User: The target is the biotin carboxyl carrier protein subunit of acetyl-CoA carboxylase from a Bacteroidales bacterium.

Target sequence: MEDQFNVNDQEQFVDFVIDNDVYRTTLNKTYKKRKPYEPHNPKKITSFMPGTIQEVFVAPGQEVTATTVLCILEAMKMKNLIFPPYNGVIKAINVTSGQMVPKNFVLIELE

Starting nanobody, numbered sequentially along the chain: QVQLVESGGGLVQPGRSLRLSCAASGYTGPPKLMAWYRQAPGKQRELVASISSYDYIYYADSVKGRFTISRDNGKNTVYLQMNSLKPEDTAVYYCNVNSNNYWGQGTQVTVSS

Modelled complex:
């Protein structure tokens, strides 16, 4: 019975009616189990594209804020400042100047 | 010992210009990154502009086209030319070197009609 209400392109739609009461509209069996979703780890600051690390400005143990420039990631045509997603303390620096990195490489870790 | 001294702030009318400067001492050689931040009352400090030792320049969207950052490596000095100033540019301006946690006293910029 519940299966039928969630089979469309909007199967997640029913689950996102934020009214506590409306969640009583129960889950469709067809969509009960998604493939495992890899969790985002906010302590690991990753490259958003392949490129070269130009310079790293921070060191382990350093306090940083969301506006602190950690390093510069350069693709062929673009240089991008890398910021932490929130305030924290640098745990590890996994890159050096001149290093080429693939997409999703862990550049810097927060504690 | 590291020291940062900001200057050039003041009270100006909207549409006018100011030029900030910051002398950094206690560094061996030119800093890898020099930057200007600002902090308005009750707000968090925000990055305004930065310039690397290889002259890569970043501007916050709110200042693009109005502000120009430059540096003099022989004097370890960074400048901020602020044109077409707006009331929302009112803040204490701080320079920063190598993303460190050393902050000077800053220089007040007040833009008021």
């Amino acid at each position: 019975m519940e299966d039928q209400f969630n089979v469309n392109d909007q199967e997640q739609f029913v689950d996102f009616v934020i009214d506590n009461d409306v969640y009583r509209t129960t889950l469709n069996k067809t969509y009960k189990k998604r493939k495992p979703y890899e969790p985002h780890n906010p302590k690991k600051i990753t490259s958003f594209m392949p490129g070269t690390i130009q310079e790293v400005f921070v060191a382990p143990g350093q306090e940083v804020t969301a506006t602190t420039v950690l390093c510069i990631l350069e693709a062929m045509k673009m240089k991008n400042l890398i910021f932490p997603p929130y305030n924290g303390v640098i745990k590890a620096i996994n890159v050096t100047s001149g290093q080429m990195v693939p997409k999703n490489f862990v550049l810097i870790e927060l504690e | 010992q590291v020291q940062l001294v900001e200057s050039g702030g003041g009270l100006v009318q909207p549409g006018r210009s100011l030029r900030l400067s910051c002398a950094a001492s206690g560094y061996t050689g030119p800093p890898k990154l020099m930057a200007w931040y600002r902090q308005a009352p009750g707000k968090q400090r925000e990055l305004v502009a930065s310039i690397s030792s290889y002259d890569y320049i970043y501007y916050a969207d709110s200042v693009k086209g109005r502000f120009t950052i430059s540096r003099d490596n022989g004097k370890n000095t960074v400048y901020l030319q602020m044109n077409s100033l707006k009331p929302e540019d009112t803040a204490v301006y701080y320079c920063n070197v190598n993303s460190n946690n050393y902050w000077g006293q800053g220089t007040q910029v007040t833009v008021s009609s």

All structures and binding outcomes here are a model's predictions, not laboratory measurements.

What does L33I/S99F do to the nanobody?

Advisor: Predicted affinity falls sharply. In the starting binder, CDR1's Leu33 rests against target Phe57 and Val69. Ser99 in CDR3 hydrogen-bonds to target Gln62 through its backbone, and to the backbone of target Val69 through its hydroxyl. Phenylalanine replaces that hydroxyl with a bulky ring, but the mutant cannot be placed reliably, and either substitution could be responsible.

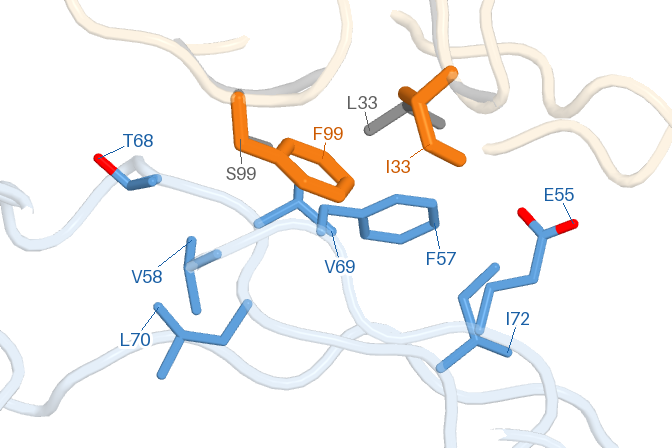
L33I/S99F overlaid on the earlier pose near target Phe57 and Val69, with old side chains gray, new ones orange and target residues blue. Each close-up shows one of several predicted models, with close polar atoms joined by dashes; a bond that most other predictions lack is treated as absent in the text.

User: What about S50R/S99Y?

Advisor: This mutant is predicted to bind far worse. Ser50 in CDR2 only grazes target Leu81, and arginine is much longer and charged. Tyrosine, meanwhile, probably cannot reproduce Ser99's short reach to the target backbone. There is no dependable pose to distinguish these explanations.

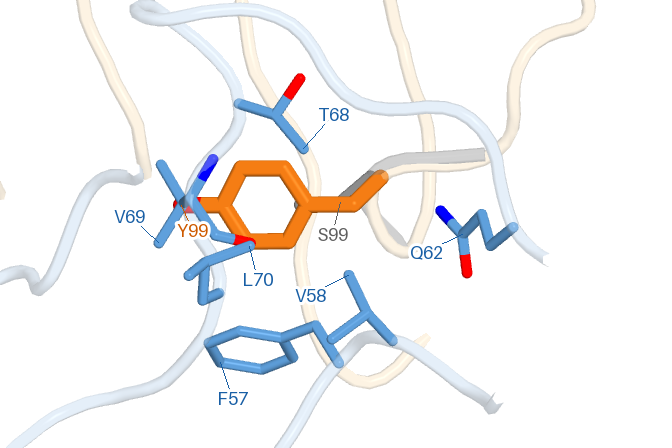
S99Y superimposed on the earlier pose near target Phe57, Gln62 and Val69.

User: And L33T/S53A?

Advisor: By the model, it is much less likely to bind, and its placement is uncertain. Threonine offers less hydrophobic surface than leucine to target Phe57 and Val69, while alanine removes the hydroxyl linking CDR2's Ser53 to target Glu55. Either loss may matter.

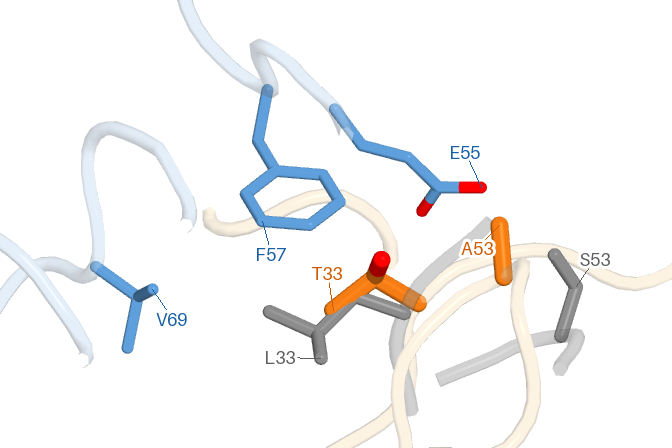
L33T/S53A overlaid on the earlier pose beside target Glu55, Phe57 and Val69.

User: How does P31I fare?

Advisor: Predicted affinity rises, and this mutant replaces the starting design as the incumbent. Neither proline nor isoleucine at this CDR1 position touches the target consistently, so the contacts do not explain the gain. Removing proline's backbone restriction might let the loop settle differently.

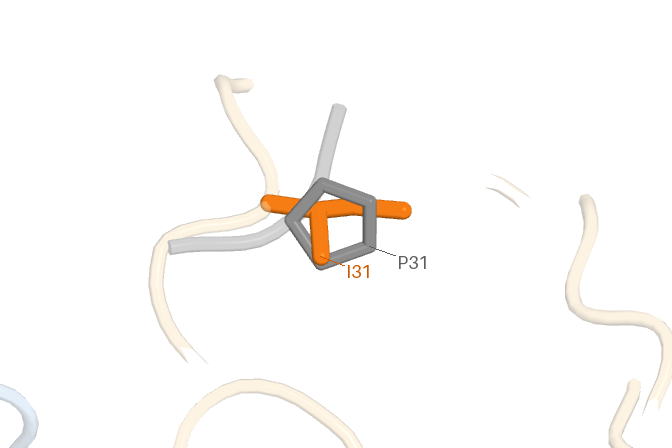
P31I, with no target residue near enough to be drawn.

User: What happens with S52T/Y54D?

Advisor: It is predicted to bind better and becomes the incumbent. In CDR2, Tyr54 lies against target Glu55, whereas Asp54 forms a salt bridge with target Lys79. Binder Ser52 brushes target Glu55 and Ile72, and Thr52 only Ile72. Target Glu55 also changes partners, losing its hydrogen bond with binder Ser53 and gaining packing and a salt bridge with binder Lys32. Better charge pairing is a plausible cause, though neither substitution is isolated.

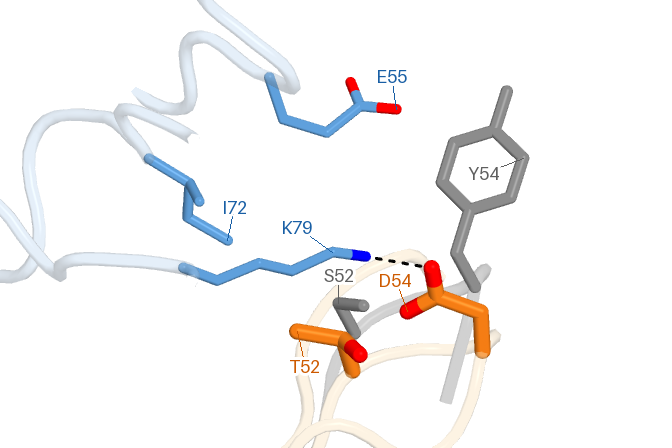
S52T/Y54D with target Glu55, Ile72 and Lys79.

User: What does I31P/N100S do?

Advisor: Predicted affinity is essentially unchanged, so the incumbent stays, with Ile31. Binder position 31 still has no lasting contact, and serine at CDR3 position 100 skims target Gln62 just as asparagine does. Since proline returns here without an evident cost, either Ser100 compensates or isoleucine's advantage depends on context.

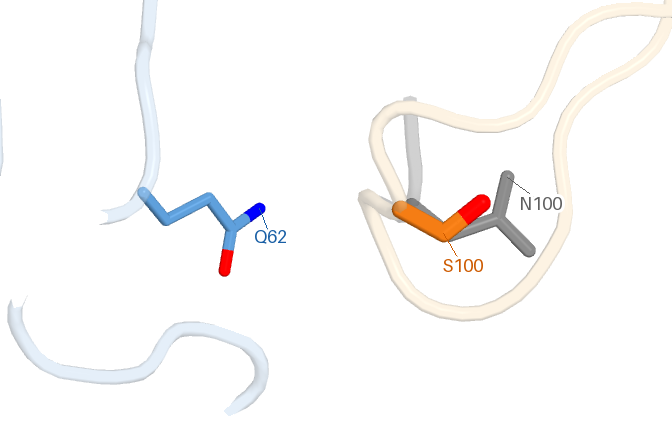
N100S beside target Gln62.

User: How about K32Q/N98V?

Advisor: Predicted affinity falls steeply, and the model finds no convincing arrangement. Neutral glutamine cannot keep the salt bridge between binder Lys32 and target Glu55. That looks the likelier cause, since CDR3's Asn98 only grazes target Phe57, but valine could also disturb that loop's shape.

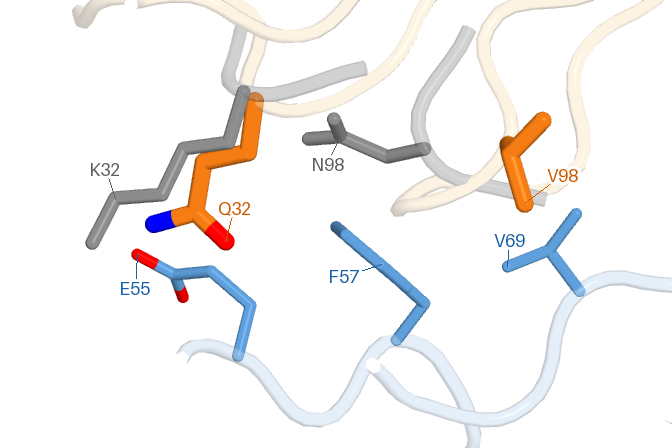
K32Q/N98V superimposed on the earlier pose near target Glu55, Phe57 and Val69.

User: And S99Y/N101K?

Advisor: The model makes this mutant far less likely to bind. Both substitutions replace CDR3 side chains that hydrogen-bond to the target's backbone, Ser99 at Val69 and Asn101 at Glu63. Longer residues may prevent such a close approach, although no reliable pose shows where they go.

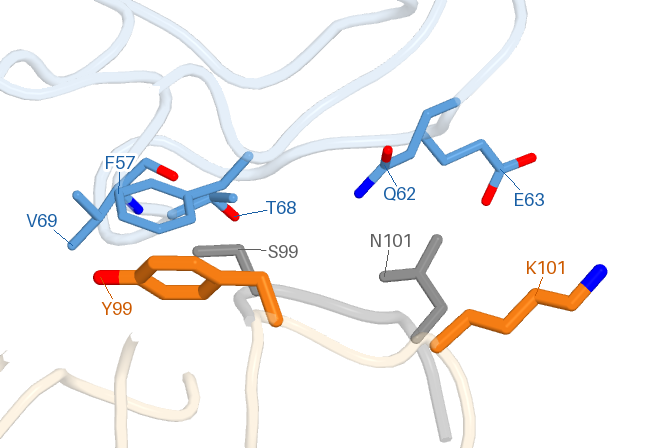
S99Y/N101K overlaid on the earlier pose near target Gln62, Glu63 and Val69.

User: What comes of S53D/Y56W?

Advisor: Predicted affinity rises, and both CDR2 substitutions are carried forward. Binder Tyr56 leans on target Lys79 and hydrogen-bonds to its backbone. Trp56 gives up that bond but packs against both Lys79 and Leu81 of the target, suggesting that a broader ring suits their nonpolar carbons. Binder position 53 has no persistent contact before or after, though an indirect contribution from aspartate remains possible.

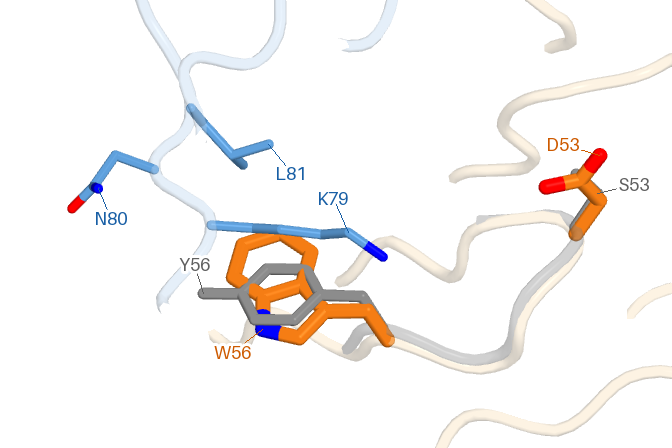
S53D/Y56W with target Lys79, Asn80 and Leu81.

User: What about D55G/Y58W?

Advisor: This mutant is more likely to bind, by the model, and takes over as the incumbent. At CDR2 position 58, tryptophan sits on target Leu81 as tyrosine does, perhaps covering it more fully. Neither residue at binder position 55 engages the target steadily, but glycine could ease the turn or reduce repulsion in a run of aspartates. Their contributions cannot be separated.

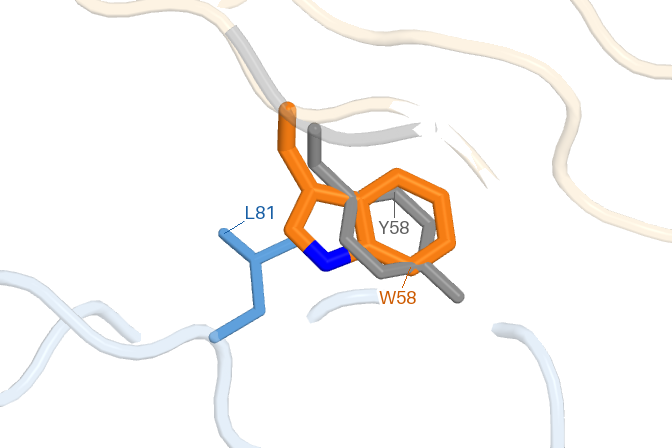
Y58W beside target Leu81.

User: What does S99H do?

Advisor: Predicted affinity falls a long way, with no trustworthy pose. This single substitution shows that binder position 99 is sensitive in its own right. Histidine can form hydrogen bonds, but its ring probably does not fit where serine bonds to target Gln62 and the Val69 backbone.

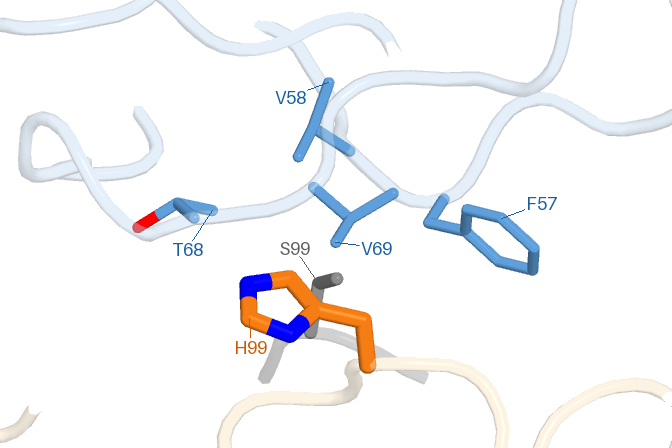
S99H among target Phe57, Val58, Thr68 and Val69.

User: And W56Q/S99F?

Advisor: It is predicted to bind much worse and cannot be positioned with confidence. The incumbent's Trp56 spreads over target Ile72, Lys79 and Leu81, which a smaller, polar glutamine would probably cover poorly. Phenylalanine also removes binder Ser99's hydroxyl, so the cost of glutamine itself is unknown.

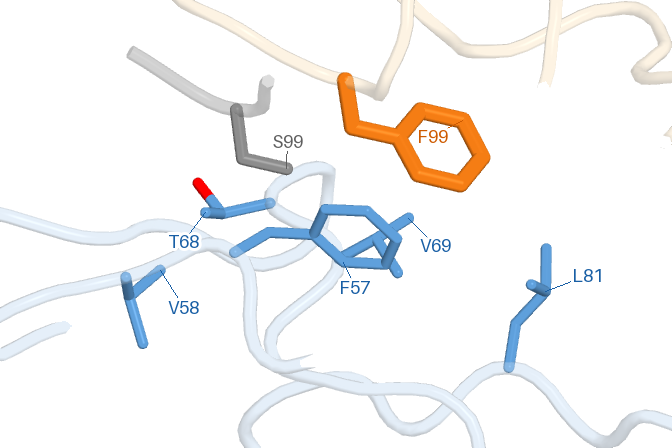
S99F with target Phe57, Val58, Thr68 and Val69.

User: How does S99D fare?

Advisor: Binding becomes far less likely, by the model, and no clear pose emerges. Aspartate is fairly small, but it is charged and cannot donate a hydrogen bond as serine does. Burying a carboxylate beside the backbone of target Val69 is plausibly costly.

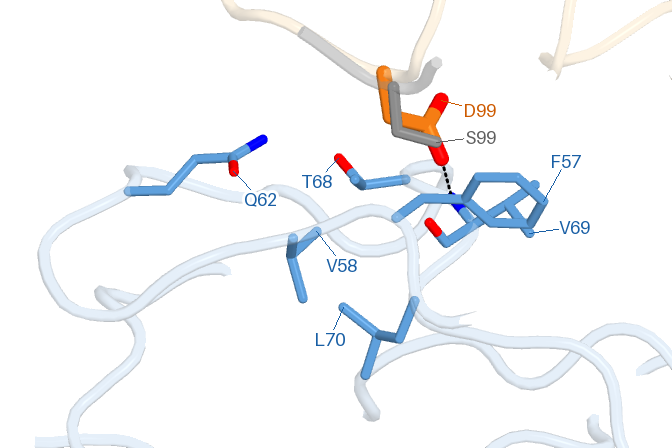
S99D near target Phe57, Gln62 and Val69.

User: What happens with D54L/N101S?

Advisor: Predicted affinity falls. Binder Leu54 loses aspartate's salt bridge to target Lys79 and finds no stable contact in its place. Binder Ser101 keeps the hydrogen bond that asparagine makes to the backbone of target Glu63. The lost charge pair is therefore the likelier cause, though the substitutions come together.

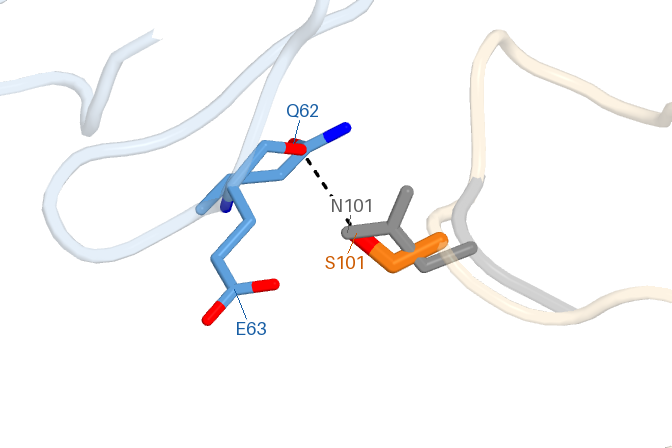
N101S beside target Gln62 and Glu63.

User: What about G29F/W56Y?

Advisor: This mutant is predicted to bind worse. Binder Tyr56 regains its hydrogen bond to the backbone of target Lys79 and packs against Lys79 and Leu81, but lacks tryptophan's contact with target Ile72. Binder Trp58 picks up target Phe83, while CDR1 position 29 has no regular contact either way. This fits a preference for the larger ring at 56, although Phe29 could act indirectly.

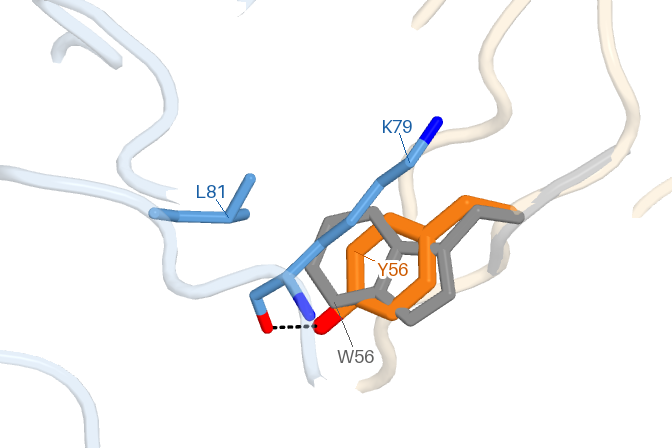
W56Y near target Lys79 and Leu81, with the old binder overlaid on the new pose.

User: And W56Y/S99A?

Advisor: Here predicted affinity falls heavily. Binder Tyr56 again trades packing on target Ile72 for a bond to the Lys79 backbone. Binder Ala99 keeps its backbone hydrogen bond to target Gln62 but loses the side-chain bond to Val69. The drop exceeds that of G29F/W56Y, and alanine adds no bulk, which suggests that serine's hydroxyl itself matters.

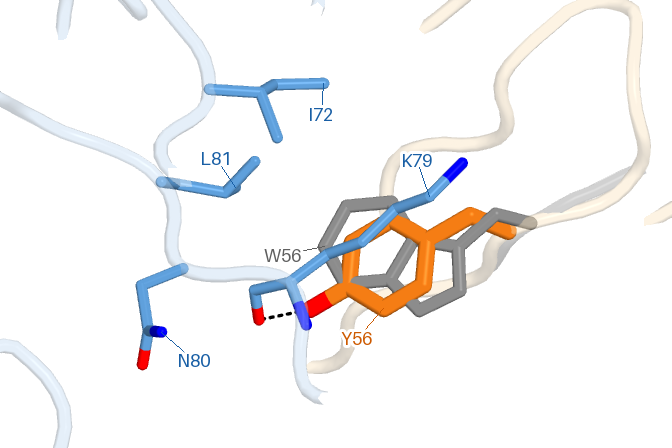
W56Y with target Ile72, Lys79, Asn80 and Leu81.

User: What does S50V/N100T do?

Advisor: It is predicted to bind about as well as the incumbent, which stays. Binder Val50 keeps serine's glancing contact with target Leu81 and also brushes Val69. Binder Thr100, like asparagine, just reaches target Gln62. These marginal positions seem to accept modest changes without benefit.

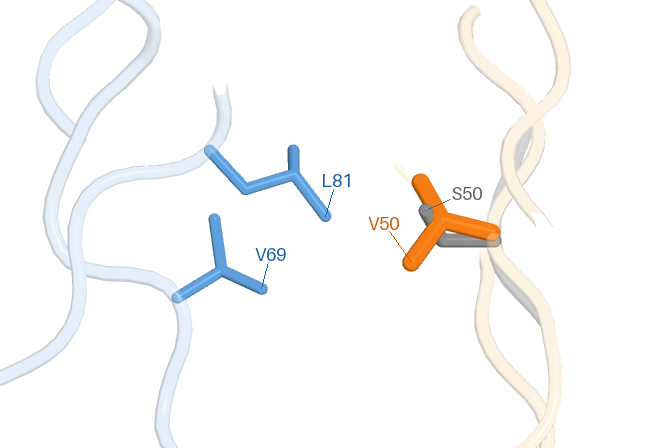
S50V near target Val69 and Leu81.

User: How about L33R/N101R?

Advisor: By the model, it is less likely to bind. Binder Arg33 still lies against target Phe57 and Val69, but brings a charge to the hydrophobic patch that leucine covers. Binder Arg101 loses the hydrogen bond to the backbone of target Glu63 and has no consistent partner. Either change could explain the decline.

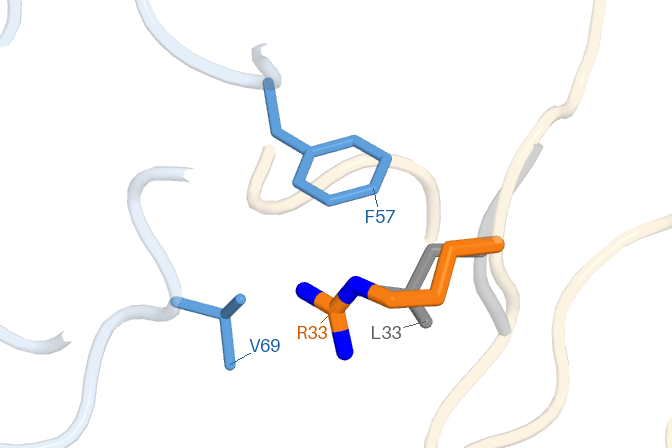
L33R beside target Phe57 and Val69.

User: What comes of W56E/S99N?

Advisor: Predicted affinity falls sharply, leaving the pose unresolved. Glutamate at binder position 56 might in principle pair with target Lys79, but it removes the ring that also covers Ile72 and Leu81. Asparagine at binder position 99 is polar, yet probably too large to mimic serine beside target Val69. Both may contribute.

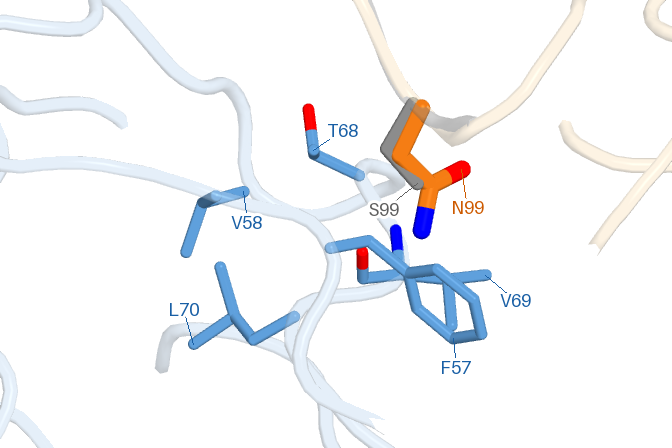
S99N superimposed on the earlier pose near target Phe57, Thr68 and Val69.

User: Which design is best overall?

Advisor: The incumbent carrying P31I/S52T/S53D/Y54D/D55G/Y56W/Y58W, which is predicted to bind far better than the starting nanobody and has a confidently modelled interface.

Its sequence: QVQLVESGGGLVQPGRSLRLSCAASGYTGPIKLMAWYRQAPGKQRELVASITDDGWIWYADSVKGRFTISRDNGKNTVYLQMNSLKPEDTAVYYCNVNSNNYWGQGTQVTVSS

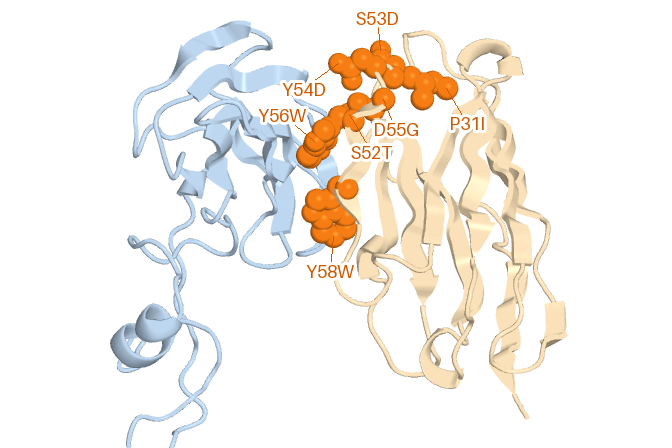
The whole final complex, with the target pale blue, the binder pale orange and side chains that differ from the start as orange spheres.

User: What does this target want from a binder?

Advisor: In CDR3, the predictions favor short polar side chains that reach the target's backbone. Ser99, bonded to target Gln62 and Val69, is the clearest case: every mutant replacing it is predicted to bind far worse, though only histidine and aspartate are tested alone. Binder Asn101 bonds to the backbone of target Glu63, a contact that serine keeps and arginine loses.

They also favor complementary charges, with binder Lys32 facing target Glu55 and binder Asp54 facing target Lys79. Broad aromatic rings appear to suit CDR2, where Trp56 covers target Ile72, Lys79 and Leu81, and Trp58 joins it on Leu81. In CDR1, hydrophobic Leu33 covers target Phe57 and Val69. These preferences rest on paired substitutions, so they are less certain.

The framework contributes contacts that no mutant tests: binder Tyr37 and the backbone of Arg45 hydrogen-bond to target Thr67, and binder Leu47 rests on target Phe83.

The predictions argue against replacing Ser99, removing either salt bridge, shrinking Trp56, making position 33 polar or charged, or putting a long basic side chain at position 101.